Client: The target is a glutaredoxin domain-containing protein from Ranunculales.

Target sequence: MKCPPGGENSVVIYTTTLRGIRKTFEECNVVRSVIESHDIRVIERDISMDSGYREELRLLMGKKEVRLPLVFVKGRLIGGSDEVVKLEEEGKLDTLFVDIPNSVALFAVNQHNLILLTF

Starting minibinder: NELSEEEIEILEEIEEFMDELFKIPKGGNGDEQKAIIHLLKMLAKAIKEKDFDDAEFILQLLKEILEDYKDDPVYAKEYKEAKKLLKKLEKI

Folding the sequences together gives this model.
């Protein structure tokens, strides 16, 4: 199994919110900033808060070294911050993101849409 | 379920290390101290639950934070103590 659960139509990123892991936290922020600029469905999984996400990531990576952040696009492992930045600079991220829903539209459809849509 | 003598000793060393961390002057809002304490609590929980795959993952995060601060004179003693603890944990 090589796809993050529920990530078949999204970008899934595995990150930490622990600011004290300074270099790793900064790289997570780079990935967040780049991907957010594309206005697509992103699922972030904070491995520092949930042992289930750590186990999930270990199974996805198998024998590969796990260095955060890690980015999956529609179930495909892209890599970390260096790989994401390289693809953005080459203009290739939009191609990878084809058919991924916009993040704002998904919030409007979910369980709170009546409140958000009725002005 | 039942902890070995080695596991009990390591858990005691983790507690001692957290106590020593409270003595370090903070260079900012204590982000480094908070992260190490959080990771050590996660590590202790993983050991108590015998989830050694998770313990190894948490050790990787601890190694990353310690490498960021190995040249910081504020953390020099704690870096040395943390490396000793990590070597013991790699044996289990």

Consultant: Every structure and outcome here is a computed prediction, with no laboratory measurement behind it.

Client: What happens with H38W and D54N in the binder?

Consultant: The mutant scores far below the starting design. Originally, H38 in helix 2 rests against target L18 and M49 and hydrogen-bonds to the S48 backbone, while D54 in helix 3 forms salt bridges with target R54 and R58. The mutant has no reliable placement on the target. Added bulk, lost charge or both could be responsible.

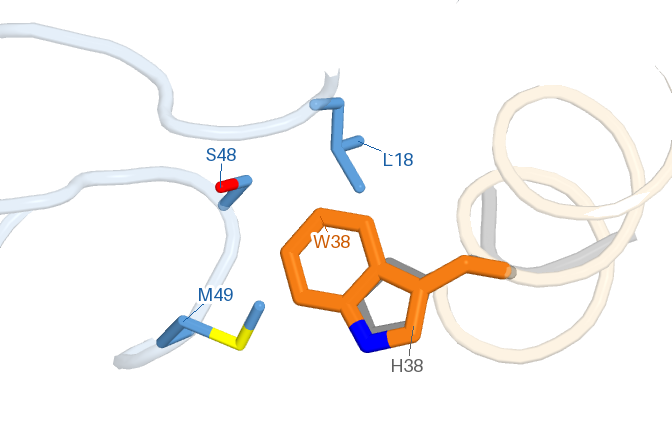
H38W is overlaid on the earlier pose near target L18, S48 and M49, with the old side chain gray, the new one orange and target residues blue. In every panel, a dashed line is a polar contact in that particular model; the discussion ignores those that don't recur across predictions.

Client: And M42E, on the starting design?

Consultant: The predicted effect is positive. M42 in helix 2 lies against target R54, and glutamate turns that contact into a salt bridge, plausibly a better match for a positively charged partner. Binder I58 also comes to rest against that arginine. This mutant becomes the best design so far.

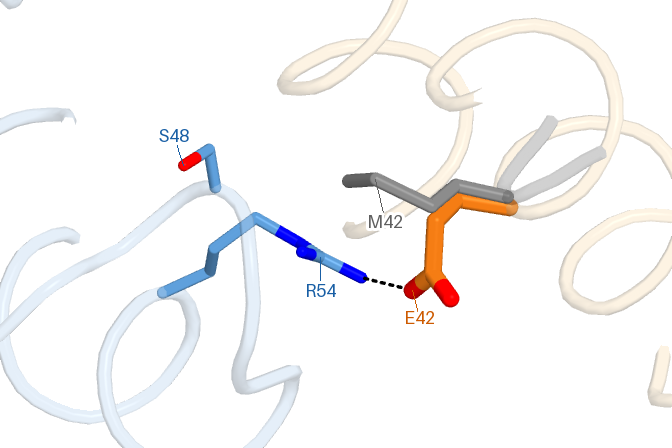
M42E is shown with target S48 and R54.

Client: How about E42K with D54Y?

Consultant: That pair is expected to hurt badly. Binder E42 pairs with target R54, and D54 with both R54 and R58. With both acids gone, no convincing complex emerges. Lysine probably repels the arginines, while tyrosine cannot balance their charge.

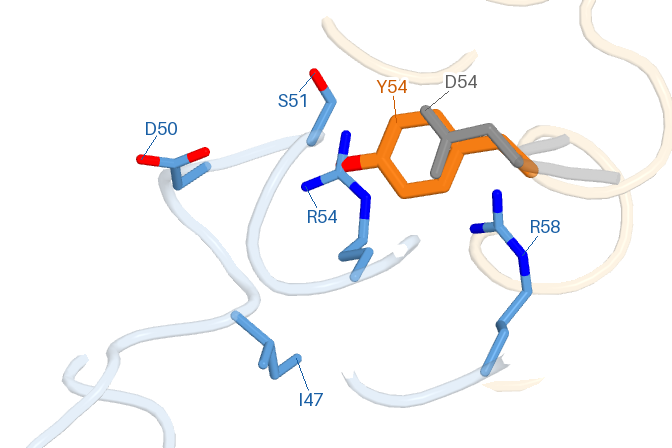
D54Y is overlaid on the earlier pose among target I47, D50, S51, R54 and R58.

Client: What do L39Y and D68Y do?

Consultant: They come out far behind in the prediction. At binder position 39, tyrosine keeps leucine's contact with target L18, reaches I21 and hydrogen-bonds to T16. Y68 leans on target K23, which the aspartate only brushes. However, binder D54 loses its salt bridge to target R58, and binder E64 leaves target T24 to pair with R67, close to the like-charged E65. The larger rings may gain local contacts by displacing more useful ones.

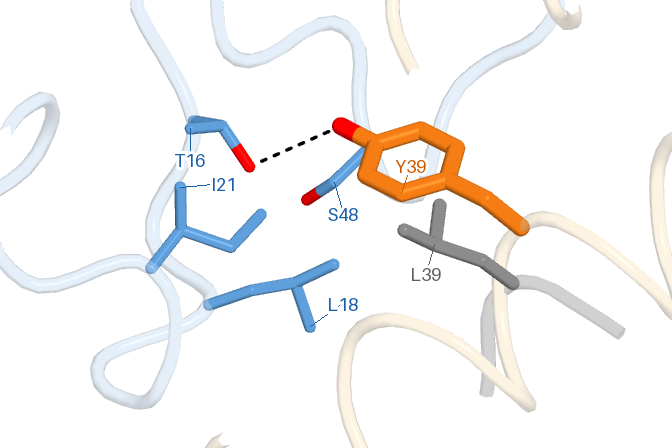
L39Y appears beside target T16, L18, I21 and S48.

Client: What about E32D, D54E, I65L and Y69R together?

Consultant: The predicted effect is strongly negative. Binder residue 32 still only grazes target G20, residue 54 keeps its salt bridges, and residue 65 adds target G20 to its I21 contact. R69, replacing a tyrosine with no stable partner in this design, puts positive charge beside target R22. Helix 2 also loses packing against target L18, R19 and G20. Repulsion may contribute, but no single replacement can be blamed.

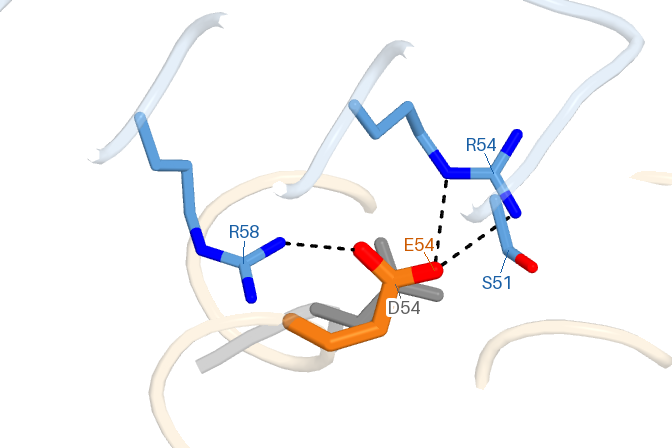
D54E is shown with target S51, R54 and R58.

Client: And D53A with F57M?

Consultant: This mutant comes out ahead in the prediction and is now the best design so far. In helix 3, A53 settles against target R58, which the aspartate hardly reaches. M57 retains phenylalanine's contacts with target R54 and R58 but exchanges V66 for L57. A flexible methionine may fit better along the arginines' hydrocarbon stems, though this mutant does not separate the two replacements.

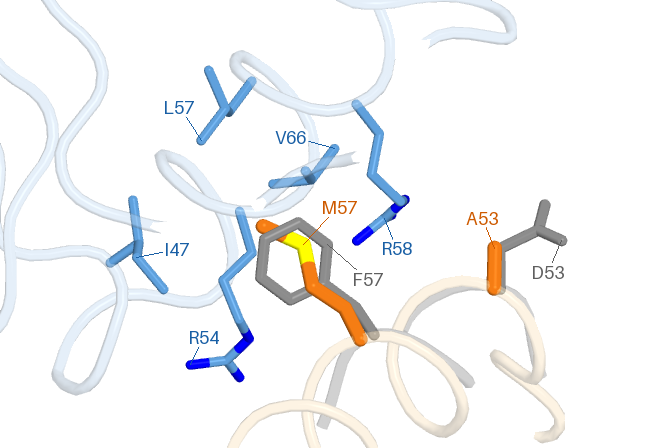
F57M and D53A appear with target I47, R54, L57, R58 and V66.

Client: What does D54E do by itself?

Consultant: It is expected to reduce affinity sharply. Glutamate keeps the salt bridges to target R54 and R58 and adds packing against R54, while binder L61 loses touch with target I21. The extra methylene may push helix 3 out of place, but the contacts hardly explain so large a drop.

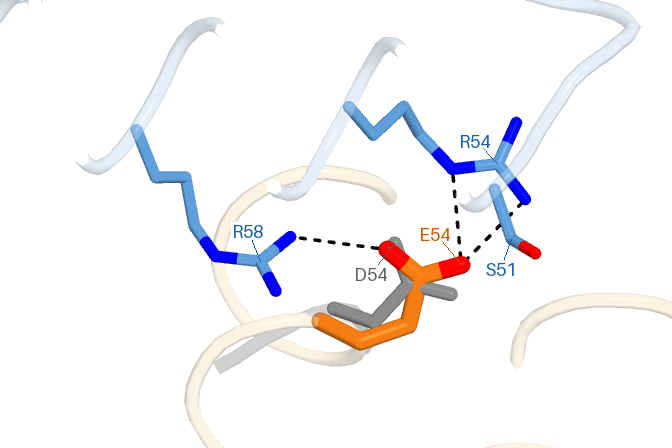
D54E is drawn beside target S51, R54 and R58.

Client: How does a mutant with E32R, D54Y, L61Y and D68E fare?

Consultant: It scores far below the best design so far. Beforehand, binder E32 skims target G20, D54 holds the arginine pair, L61 sits against target I21 and I47, and D68 hydrogen-bonds to the target backbone at R22 and K23. Afterwards, the binder's position is uncertain. Losing the acid at 54 and crowding the leucine's site are both plausible causes.

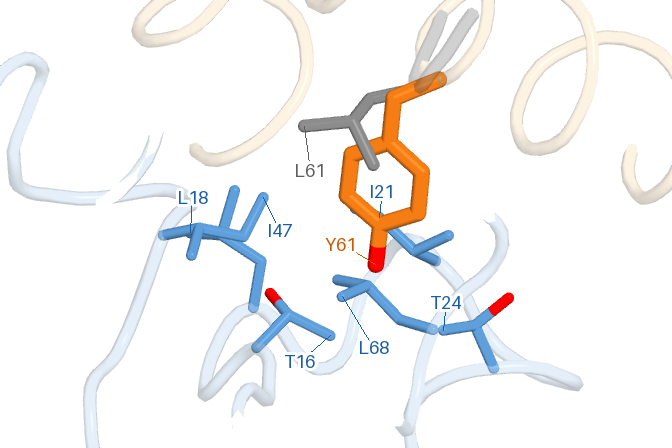
L61Y is overlaid on the earlier pose among target T16, L18, I21, T24, I47 and L68.

Client: And A35T with D68E?

Consultant: The prediction is essentially unchanged, so neither is adopted here. T35 keeps alanine's contacts with target L18 and G20, adding I21 and a hydrogen bond to the G20 backbone. E68 still bonds to the target backbone at R22 and K23, but no longer packs against K23. Binder Y69 gains a bond to target G20, and binder I65 shifts from I21 to G20. Gains and losses may cancel.

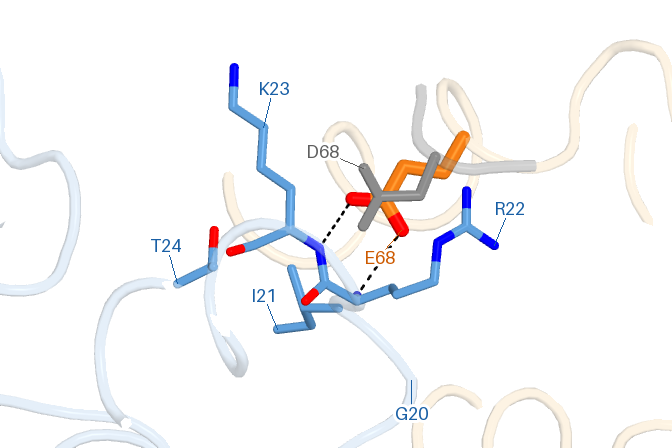
D68E is shown along target G20, I21, R22, K23 and T24.

Client: What about M57I and I58Y?

Consultant: They are expected to hurt a great deal. Binder M57 lies across target R54, L57 and R58, and I58 also touches R54, but the mutant finds no dependable binding arrangement. A branched isoleucine and a large tyrosine may be too awkward for this close packing.

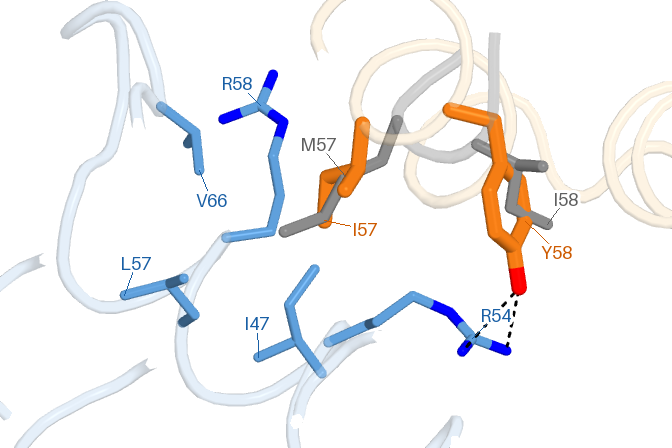
M57I and I58Y appear with target I47, R54, L57, R58 and V66.

Client: And E42M, A53V, D54N and L61H?

Consultant: That combination falls far behind in the prediction, with no trustworthy placement. It removes the binder acids that pair with target R54, enlarges the alanine beside target R58, and puts a polar ring where leucine meets target I21 and I47. Their separate effects cannot be untangled.

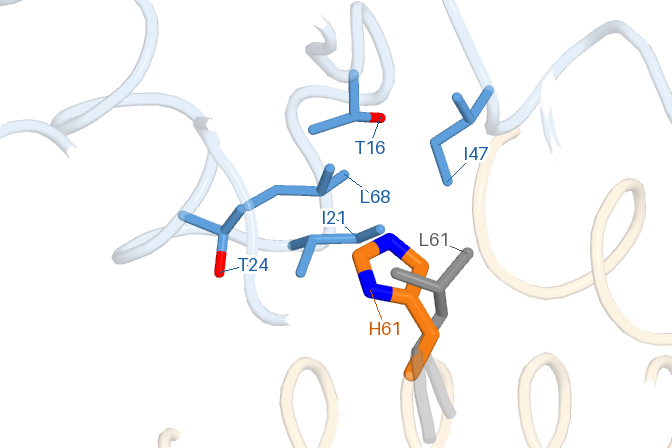
L61H is overlaid on the earlier pose near target T16, I21, T24, I47 and L68.

Client: What happens with A35T, I58V, I65T and D68E?

Consultant: Together they are expected to enhance affinity, and all four carry forward into the best design so far. Binder T35 and Y69 gain hydrogen bonds to the target G20 backbone, while E68 preserves those to the R22 and K23 backbone. V58 still touches target R54, T65 eases away from target I21, and binder M57 loses target L57. Since A35T with D68E makes no difference, the smaller residues at 58 and 65 seem to matter, individually or in combination, perhaps by letting the helices settle.

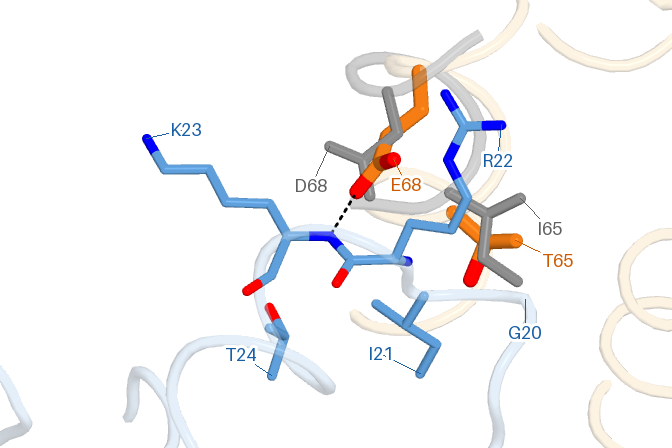
D68E and I65T are shown with target G20, I21, R22, K23 and T24.

Client: How about E42L and K63L?

Consultant: The predicted effect is neutral, and the pair is not kept. L42 gives up the salt bridge and only brushes target S48 and R54. Binder position 63 has no lasting target contact either way. The bridge from 42 therefore looks dispensable in this design, unless K63L somehow compensates.

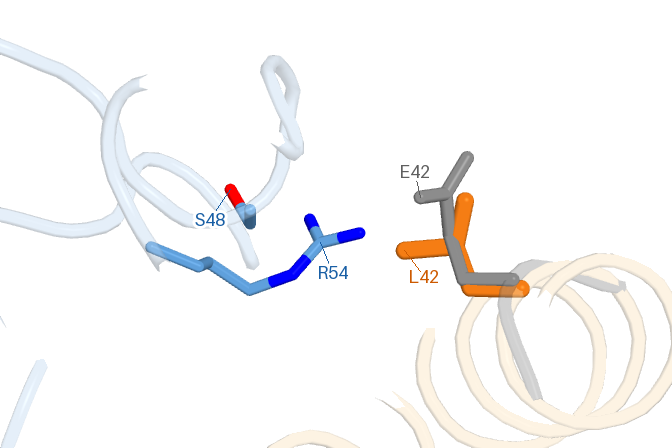
E42L is drawn with target S48 and R54.

Client: And L61N alone?

Consultant: It is expected to reduce affinity greatly. Binder L61 nestles against target I21 and I47, whereas the asparagine mutant has no well-defined position on the target. The two side chains are similar in size, so the likely problem is a polar amide facing a hydrophobic patch.

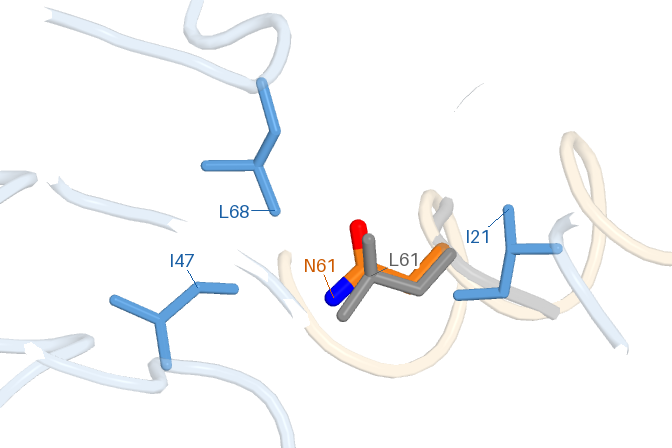
L61N is overlaid on the earlier pose beside target I21, I47 and L68.

Client: What does A53D do?

Consultant: It scores about level with the best design so far, so alanine stays. Either residue rests against target R58, and aspartate makes no salt bridge there. This suggests that F57M drives the earlier gain from D53A with F57M, although the surrounding sequence now differs.

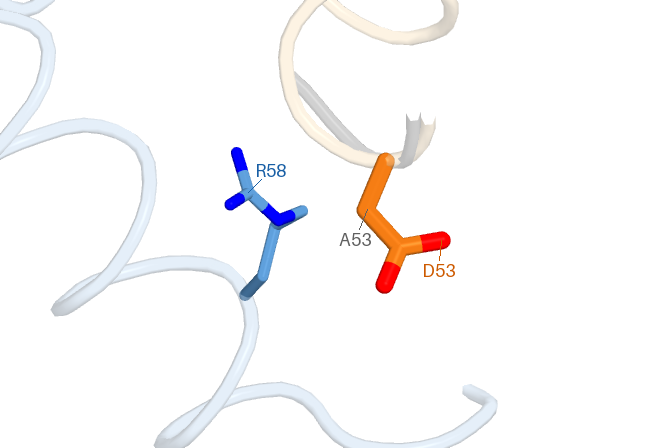
A53D is shown next to target R58.

Client: And D19E?

Consultant: The prediction barely moves, and D19 remains. This position lies in binder helix 1, where neither acid engages the target steadily, so a conservative replacement probably has little to disturb.

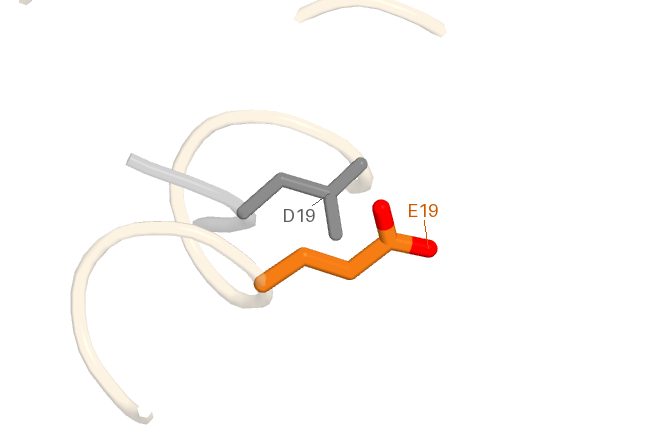
D19E is shown with no target residue near enough to draw.

Client: What about D51P with E68Q?

Consultant: The predicted effect is negative. In a binder loop, proline removes D51's faint contact with target R58. Q68 keeps the bond to the target R22 backbone and touches I21, but loses the bond to K23. Although binder T35 and M57 gain packing, D54 loses its salt bridge to target R58. The lost polar contacts may outweigh the new packing, and either replacement could be responsible.

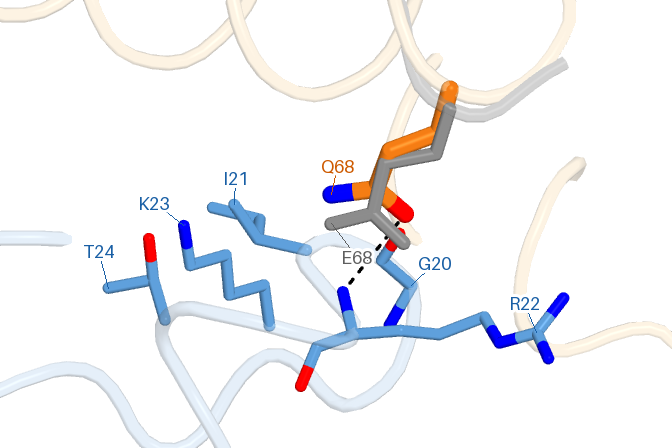
E68Q appears along target G20, I21, R22, K23 and T24.

Client: How do T35Q, H38Q, A53Y and D54L fare?

Consultant: They score far below the best design so far, and no credible complex forms in the prediction. Binder T35 and H38 ordinarily touch target L18 and bond to the backbone at G20 and S48, respectively, while A53 meets target R58 and D54 bridges both R54 and R58. Altering both patches probably removes too much support.

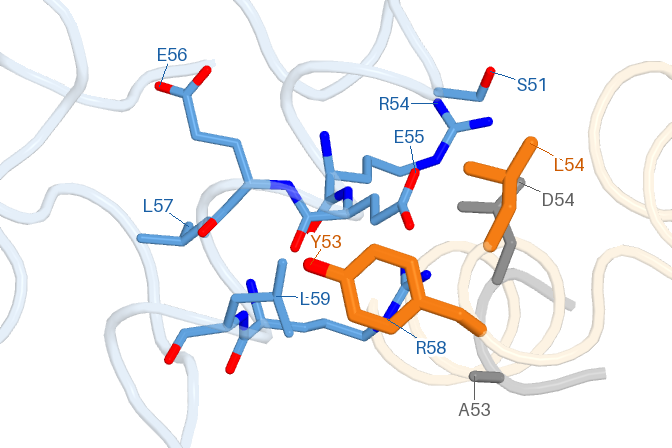
A53Y and D54L are overlaid on the earlier pose near target S51, R54, E55, E56, L57, R58 and L59.

Client: And T35K with E68W?

Consultant: This mutant comes out far behind in the prediction. K35 trades threonine's bond to the target G20 backbone for one to T17, and lies against L18 and M49. W68 touches target G20 and R22 but lacks glutamate's backbone bonds. Binder E32 moves onto target L18 and R19, while binder D31 loses R19 and H38 loses L18 and S48. The larger side chains seem to shift helix 2 across the target.

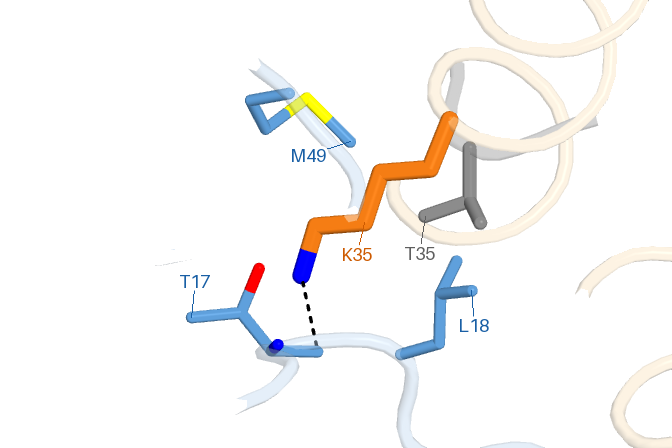
T35K is shown near target T17, L18 and M49, with the old binder overlaid on the new pose.

Client: Which design is best overall?

Consultant: The one carrying A35T, M42E, D53A, F57M, I58V, I65T and D68E. It scores far above the start, and its interface is predicted with confidence.

Final sequence: NELSEEEIEILEEIEEFMDELFKIPKGGNGDEQKTIIHLLKELAKAIKEKDFADAEMVLQLLKETLEEYKDDPVYAKEYKEAKKLLKKLEKI

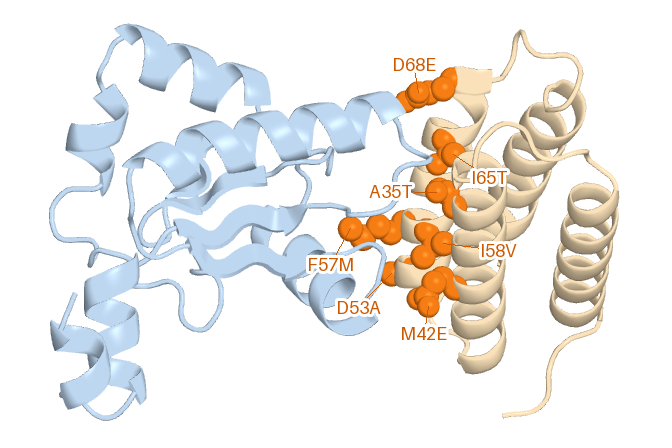
The final complex shows the target in pale blue and the binder in pale orange, with side chains that differ from the start as orange spheres.

Client: So what does this target want from a binder?

Consultant: The predictions most clearly favor aspartate at binder position 54, pairing with target R54 and R58, and leucine at 61, covering target I21 and I47. Every mutant altering either falls far behind, including D54E and L61N alone, so length and polarity both appear to matter.

Around those arginines, they favor flexible methionine at binder position 57 and a modest aliphatic residue at 58. Glutamate at 42 is expected to help relative to methionine but may be replaceable, and 53 accepts alanine or aspartate.

Along the target stretch from L18 to T24, the favored design combines compact threonines at binder positions 35 and 65 with hydrogen bonds from T35, E64, E68 and Y69, mostly to backbone. Binder D31 rests on target R19, while H38 and L39 cover target L18.

The predictions argue against a polar residue at binder position 61 and any of the tested departures from D54. Less certainly, because those replacements come in groups, they also disfavor positive charge beside the target's arginines and extra bulk at binder positions 35, 38, 39 and 58, or an aromatic ring at 68.